# Designing a nanobody against a streptococcal toxin

The site on this protein poses a mixed chemical problem. A β-strand runs beside helices, bringing backbone hydrogen-bonding groups, aliphatic side chains and charges of both signs into one patch. A binder has to cover the greasy parts without stranding polar groups away from water. The target is the Streptococcus toxin that partners DNA-damage-inducible protein J, or possibly one domain of it, and the binder is a 113-residue nanobody.

Target sequence: MAYKIVITPEAEEDLDQIYSYISQHFLSVQAADGTLANIKKTIVKLLEIPDLGIDVSNRLGRVFSESHRLRMILAGNYLVFYIVDQSSIVILRVLYQKRNWIELFKK

Starting nanobody: QVQLQESGGGLVQPGGSLRLSCAASGTTIGRRSMGWYRQAPGKERELVASIYRRGFIIYAESVEGRFTISRDNVKNTLYLQMNSLKPEDTAMYYCRDINSDSWGQGTQVTVSS

The two are predicted to dock like this:
Amino acid sequence: MAYKIVITPEAEEDLDQIYSYISQHFLSVQAADGTLANIKKTIVKLLEIPDLGIDVSNRLGRVFSESHRLRMILAGNYLVFYIVDQSSIVILRVLYQKRNWIELFKK
Amino acid sequence: QVQLQESGGGLVQPGGSLRLSCAASGTTIGRRSMGWYRQAPGKERELVASIYRRGFIIYAESVEGRFTISRDNVKNTLYLQMNSLKPEDTAMYYCRDINSDSWGQGTQVTVSS
């Protein structure tokens, strides 16, 4: 099956904000590049094992969606949130691991 | 409607290089998610590389460091520069508009000594 990786506009903005934060506040393009490289490597693993991430749908207090389970996988200090929709791996958000992500997904 | 036409394939020796092109019409590739896929005989199509709207790029592990995806928004063309080619890179290569799920017809790459 030809899996594709779809990155939502929100996830692309998350990636931009992560890069900007690290490069500006820690004054290190190398650290920012390394962080994004680690996130990319983690996402690529999902092409081989789409269900590698932990199913976290039950932590939302209700079903996240009727047809999809919300999954989460750790990439360094960041969490990659995604669903698997047929042959698509849809990256929904990329968030700092200590952020209150449950509040973001309850809307 | 989106139309994609690949070119640049051919026969090349191991260690050689090729540059694939994908001319697009009916879409503006610079603001869309685009990808290269390949299919070897008897295998399923697999992702080779993808480039996203804001320039984020993903490569399959098997091609990381050897292949480079890029685009030219003036020519509305997606590229795949393939260096250090190996026999296992032999496949039909396809351009894909991920947003519309459109495919090109493919261009054959054969790496053989």

All structures and outcomes here are computed, and none has been confirmed by experiment. Residues are numbered sequentially along each chain, without an antibody numbering scheme. Each step changes the baseline, meaning the best design so far, and is compared with it.

## 1. N99D

What is modeled here is N99D, and it appears to enhance binding. This CDR3 position has no steady contact with the target as either asparagine or aspartate. Elsewhere, binder R53 gains a hydrogen bond to the backbone of target I7. The new negative charge may act indirectly on the binder's loops, but no contact of its own explains the gain. N99D joins the baseline.

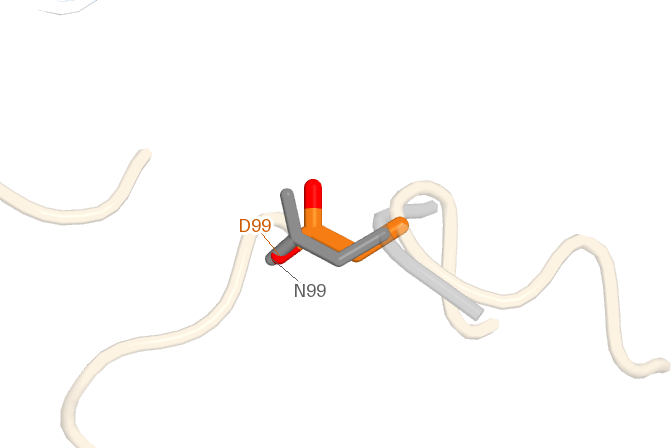
N99D has no target residue near enough to draw; in the close-ups, old side chains are gray, new ones orange and target residues blue. The close-ups each come from a single predicted structure, whose polar contacts are dashed; the text follows the consensus of the predictions, so the two can differ.

## 2. F56Y

The predicted binding outlook for F56Y is strongly negative. In the baseline, F56 of CDR2 lies against target I7, L15, L36 and K40, a largely hydrophobic group. With tyrosine, the model cannot place the binder reliably. The only addition is a hydroxyl, which probably lands where it has too little room or no hydrogen-bonding partner. F56 stays.

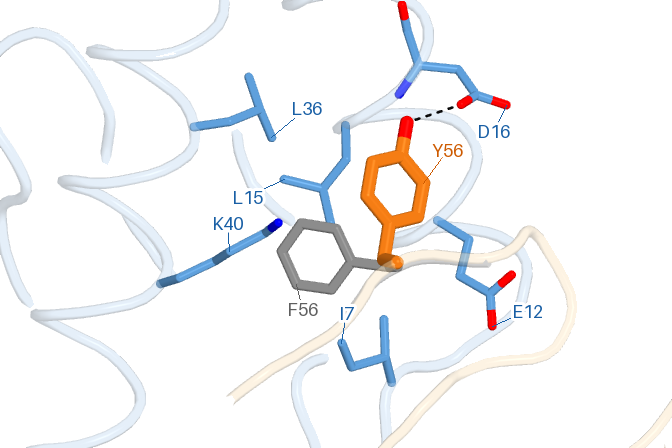
F56Y with target I7, E12, L15, D16, L36 and K40.

## 3. R54A

R54A is predicted to compromise affinity severely. The CDR2 arginine rests against target E12, hydrogen-bonds to it through the backbone, and forms salt bridges with E13 and D16 on the same helix. The alanine variant yields no dependable complex. Alanine can still offer a backbone, so the likely loss is the long, positive side chain that complements this acidic patch. R54 is retained.

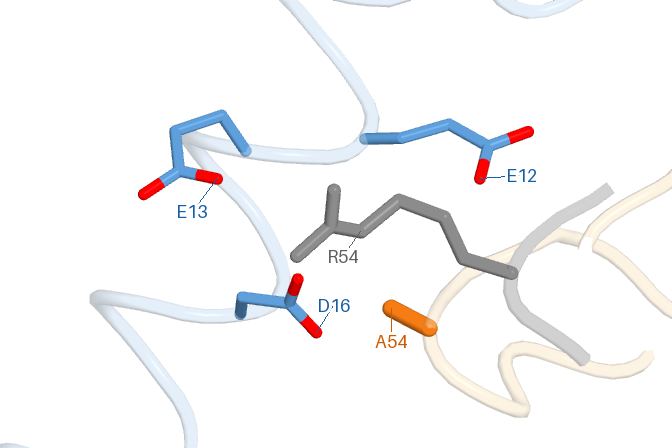
R54A with target E12, E13 and D16.

## 4. R53N

Modeling R53N appears to leave binding about where it was. Binder R53, also in CDR2, has a hydrogen bond to the backbone of target I7 and a salt bridge with E12, whereas asparagine only grazes E12. Both interactions go at little apparent cost, so two neighboring arginines can differ greatly in importance. With nothing gained, the baseline keeps R53.

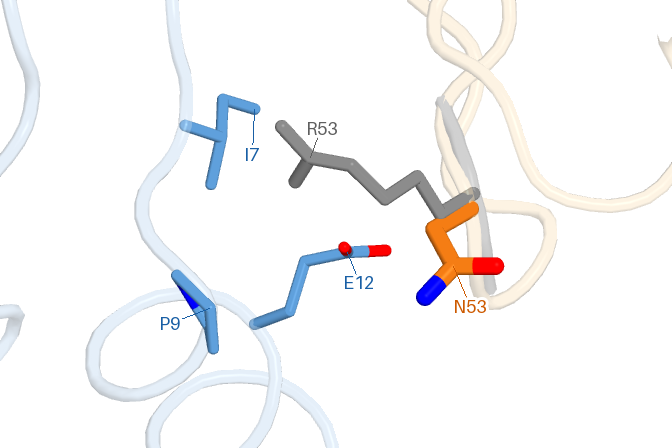
R53N with target I7, P9 and E12.

## 5. Y52H

For Y52H, the computed outlook is a large loss of binding. Y52 of CDR2 hydrogen-bonds to the backbone of target I5 and covers the side chains of I5 and I7, serving both the polar and the greasy features of the strand. With histidine, no trustworthy binding arrangement emerges. Its shorter, more polar ring probably cannot do both jobs. The change is dropped.

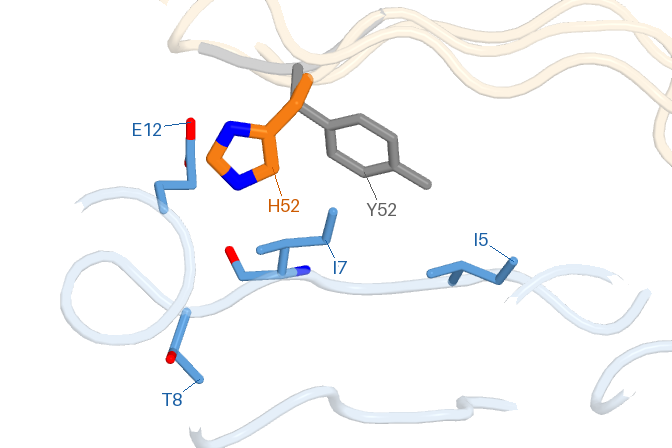
Y52H, with the variant laid onto the earlier design's pose, beside target I5, I7, T8 and E12.

## 6. F56L

Predicted affinity for F56L is essentially unaltered. Leucine keeps the contacts with target I7 and L15 but not those with L36 and K40. Binder R53 also loses its hydrogen bond and salt bridge, and binder I58 loses contact with target I5. A smaller nonpolar side chain seems adequate in this setting, but it brings no advantage and is not adopted.

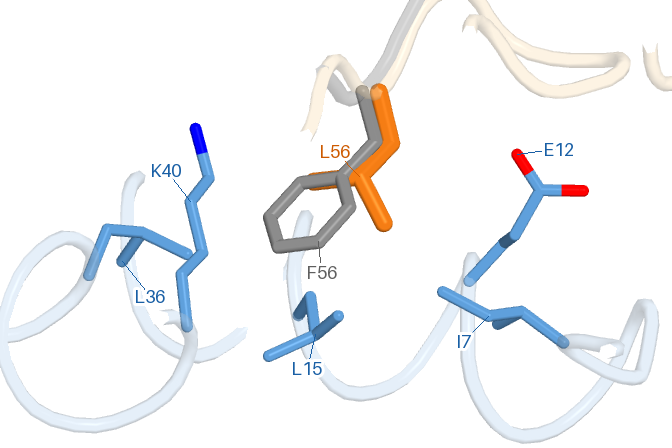
F56L with target I7, E12, L15, L36 and K40.

## 7. Y52G/I98E

The pair modeled here is Y52G/I98E, and it appears to impair binding heavily. Glycine removes the ring that covers target I5 and I7. Glutamate replaces a CDR3 isoleucine that lies against target K4 and makes a backbone hydrogen bond with it. Although an acid beside a lysine looks attractive, the model finds no convincing complex. The damage cannot be divided between the two changes, and neither is kept.

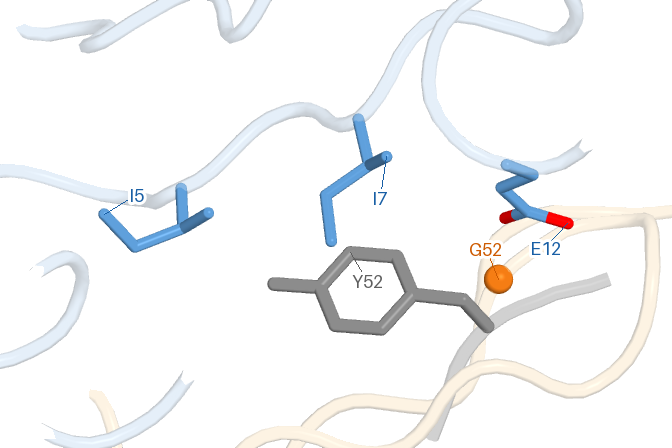
The Y52G change with target I5, I7 and E12.

## 8. Y52W

The outlook for Y52W is far weaker predicted binding. Tryptophan is aromatic and can donate a hydrogen bond, yet the binder's placement becomes uncertain. Its larger ring carries the donor in a different spot, which may prevent it from reaching the target I5 backbone while fitting against I5 and I7. Taken with histidine, this suggests that the geometry of tyrosine matters. Y52 stays.

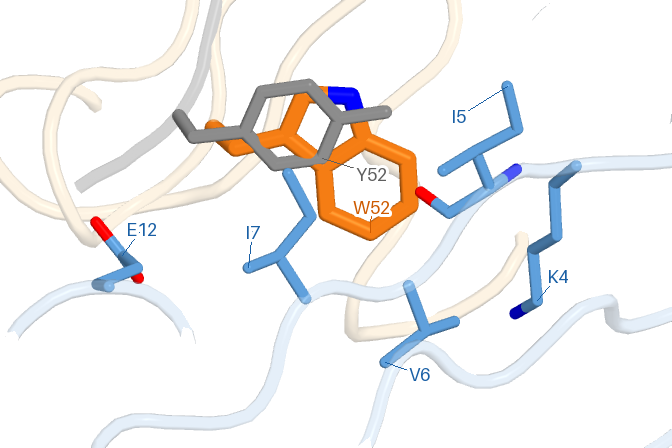
Y52W, overlaid on the earlier design's pose, with target K4, I5, V6, I7 and E12.

## 9. F56I

F56I leaves computed affinity roughly unchanged. Isoleucine touches target E12 and L15, where phenylalanine reaches I7, L15, L36 and K40. Target L15 is the contact shared by phenylalanine, leucine and isoleucine, so covering it with a nonpolar group may be this position's main job. The baseline is unchanged.

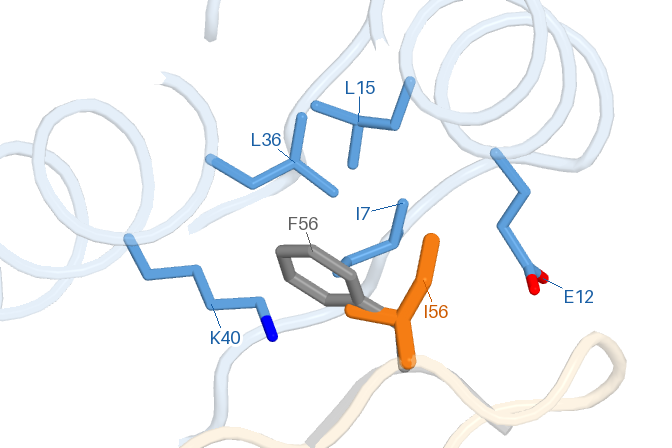
F56I with target I7, E12, L15, L36 and K40.

## 10. I98Y

In the model, I98Y appears to strengthen binding. Tyrosine keeps both the backbone hydrogen bond with target K4 and the packing against it. A flat ring may cover the lysine's hydrocarbon stem better than isoleucine does, although the contacts themselves show no new partner. Binder R53 loses its bonds to target I7 and E12, another sign that they are dispensable. The baseline is now N99D/I98Y.

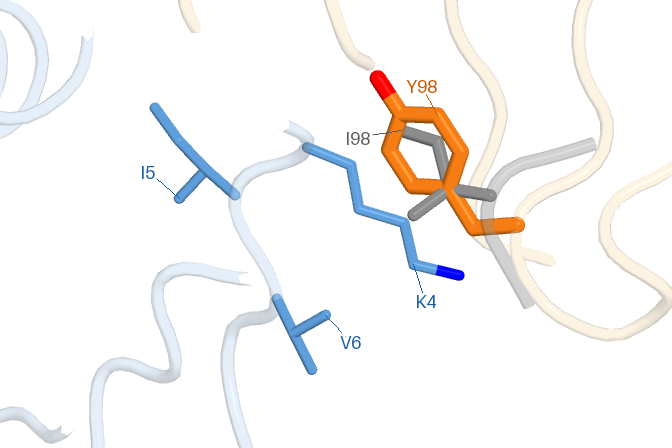
I98Y with target K4, I5 and V6.

## 11. G55Y/Y59M

The binding forecast for G55Y/Y59M is sharply negative. Both positions are in CDR2, where G55 has no steady target contact and Y59 only brushes target V44. Even so, the variant cannot be positioned with confidence. Lost contacts hardly explain this. Glycine may permit a loop shape that tyrosine disfavors, but the methionine could equally be responsible. Both changes are discarded.

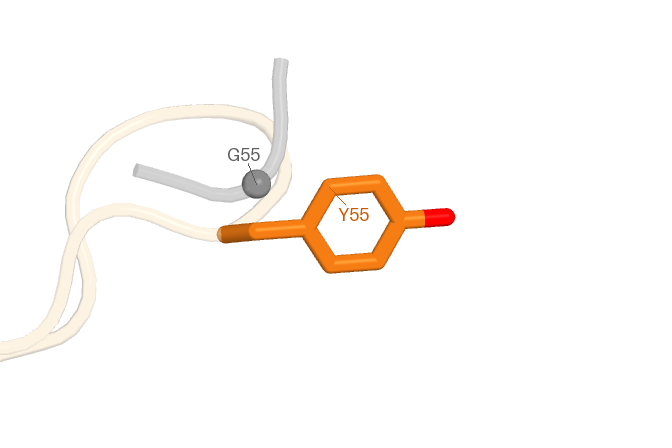
The G55Y change, with no target residue close enough to draw.

## 12. Y52F/Y98V

Y52F/Y98V is predicted to lower affinity. Phenylalanine still covers target I5 and I7 but has no hydroxyl to bond to the I5 backbone. Valine loses the backbone hydrogen bond with target K4 and only skims K4, I5 and V6.

Binder Y37 and R96 also lose hydrogen bonds to the backbones of target Y3 and A2, respectively. Binder R53 regains its bond to target I7, and binder I58 reaches target V44, but these do not compensate. The grip along the strand seems to loosen, and the pair is not kept.

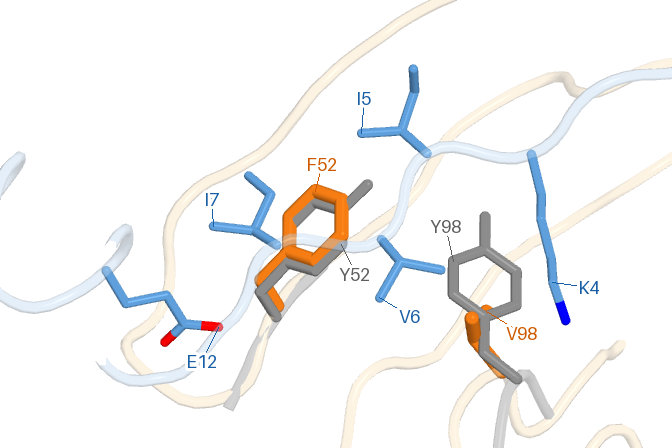
Y52F/Y98V with target K4, I5, V6, I7 and E12.

## 13. F56L

Modeled on the baseline that now carries Y98, F56L appears to impair binding. Leucine contacts target I7, L15 and K40, giving up only L36. That is more contact than it keeps in step 6, where the same change is neutral, so the contacts do not explain the difference. Tolerance of a change evidently can depend on the rest of the binder. F56 remains.

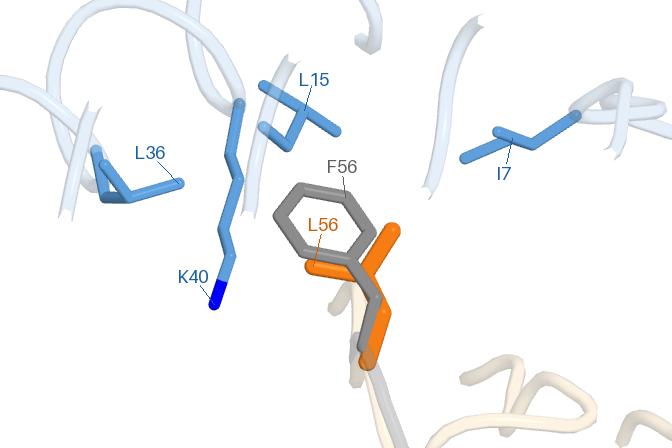
F56L with target I7, L15, L36 and K40.

## 14. Y52F

For Y52F alone, the predicted outlook is strongly negative. The ring still sits against target I5 and I7, but the hydrogen bond to the I5 backbone is gone. This isolates the hydroxyl and suggests that it is a key anchor. The loss is larger than with Y52F/Y98V, for reasons the contacts do not reveal, so these effects do not simply add. Tyrosine is retained.

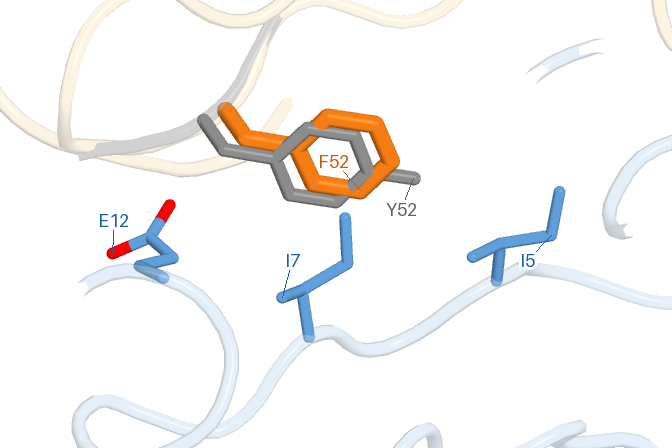
Y52F with target I5, I7 and E12.

## 15. F56I/I58L

Predicted affinity for F56I/I58L is improved. Binder position 56 shrinks from contacting target I7, L15, L36 and K40 to contacting only L15. Position 58, also in CDR2, extends from target I5 alone to I5, K40 and V44, spanning strand and helix.

The two side chains may share the hydrophobic surface more effectively. F56I alone is neutral on an earlier baseline and I58L is not tested alone, so the credit belongs to the pair. Both are carried forward.

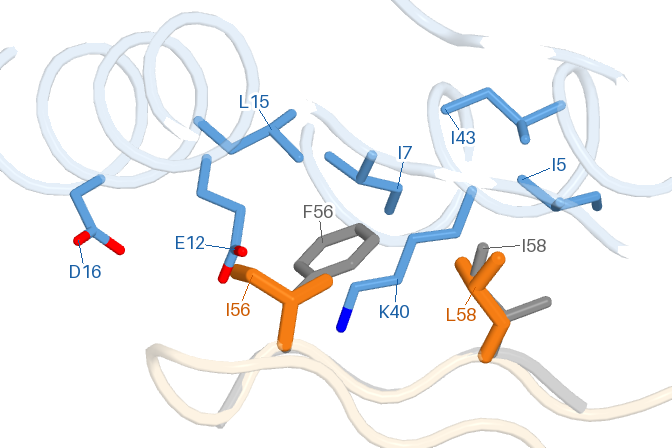
F56I/I58L with target I5, I7, E12, L15, D16, K40 and I43.

## 16. Y52D/Y98N

With Y52D/Y98N modeled, binding appears to suffer badly. Two short polar side chains replace the tyrosines that cover target I5, I7 and K4, and no reliable complex results. Aspartate probably cannot reach the I5 backbone and would put a charge against the two isoleucines, while asparagine offers K4 little nonpolar surface. Their separate effects are unknown, and both tyrosines stay.

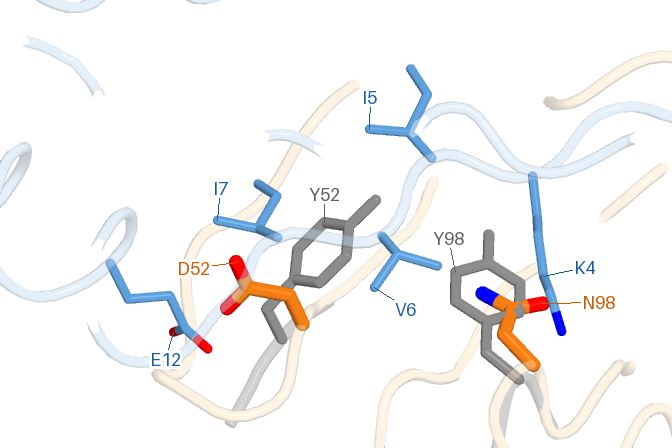
Y52D/Y98N, laid onto the earlier design's pose, with target K4, I5, V6, I7 and E12.

## 17. R31K

The computed binding outlook for R31K is neutral. Neither arginine nor lysine at this CDR1 position makes steady contact with the target. The change preserves the positive charge, so it probably alters little that the target can sense. The baseline keeps R31.

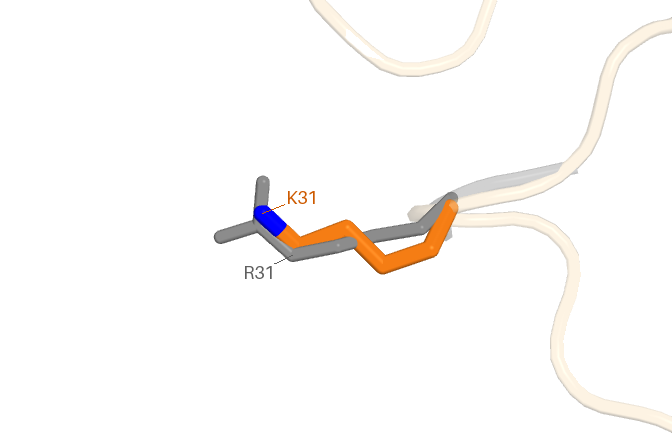
R31K, with no target residue near enough to be drawn.

## What the predictions favor

The best design overall is the baseline from step 15, F56I/I58L/I98Y/N99D. Its interface is modeled with confidence, and it is predicted to bind far better than the starting nanobody.

Final nanobody: QVQLQESGGGLVQPGGSLRLSCAASGTTIGRRSMGWYRQAPGKERELVASIYRRGIILYAESVEGRFTISRDNVKNTLYLQMNSLKPEDTAMYYCRDYDSDSWGQGTQVTVSS

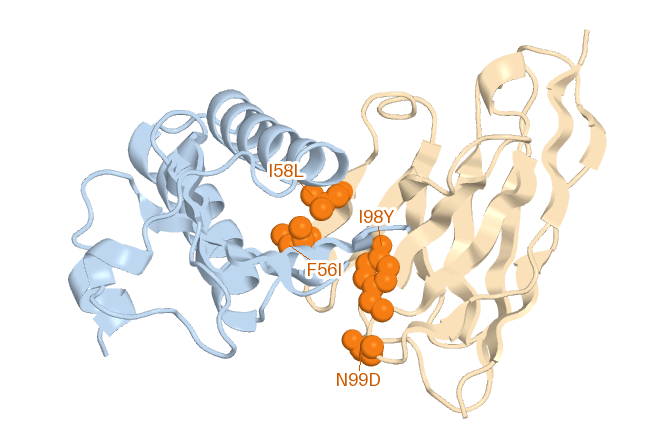
The whole final complex, with the target in pale blue, the binder in pale orange and the side chains that differ from the start as orange spheres.

The predictions favor a binder that hydrogen-bonds along the target's N-terminal strand while covering its side chains. Binder position 52 needs tyrosine, with the hydroxyl on the I5 backbone and the ring over I5 and I7. At 98, tyrosine is preferred to isoleucine against target K4. Binder Y37 and R96 add bonds to the target backbone at Y3 and A2, and binder D101 forms a salt bridge with K4, though these three positions are untested.

On the helices, the target's acidic E12, E13 and D16 call for a long, positive side chain, supplied by binder R54. Target L15, K40 and V44 suit nonpolar side chains at binder 56 and 58, with isoleucine and leucine together the best combination tried. Aspartate is favored at binder 99 despite making no steady contact, while 31 and 53 each tolerate the one replacement tried.

The predictions argue against replacing Y52, even with another aromatic residue, and against truncating R54, adding a hydroxyl to the ring at 56 or combining G55Y with Y59M. Leucine at 56 is also best avoided once Y98 is in place.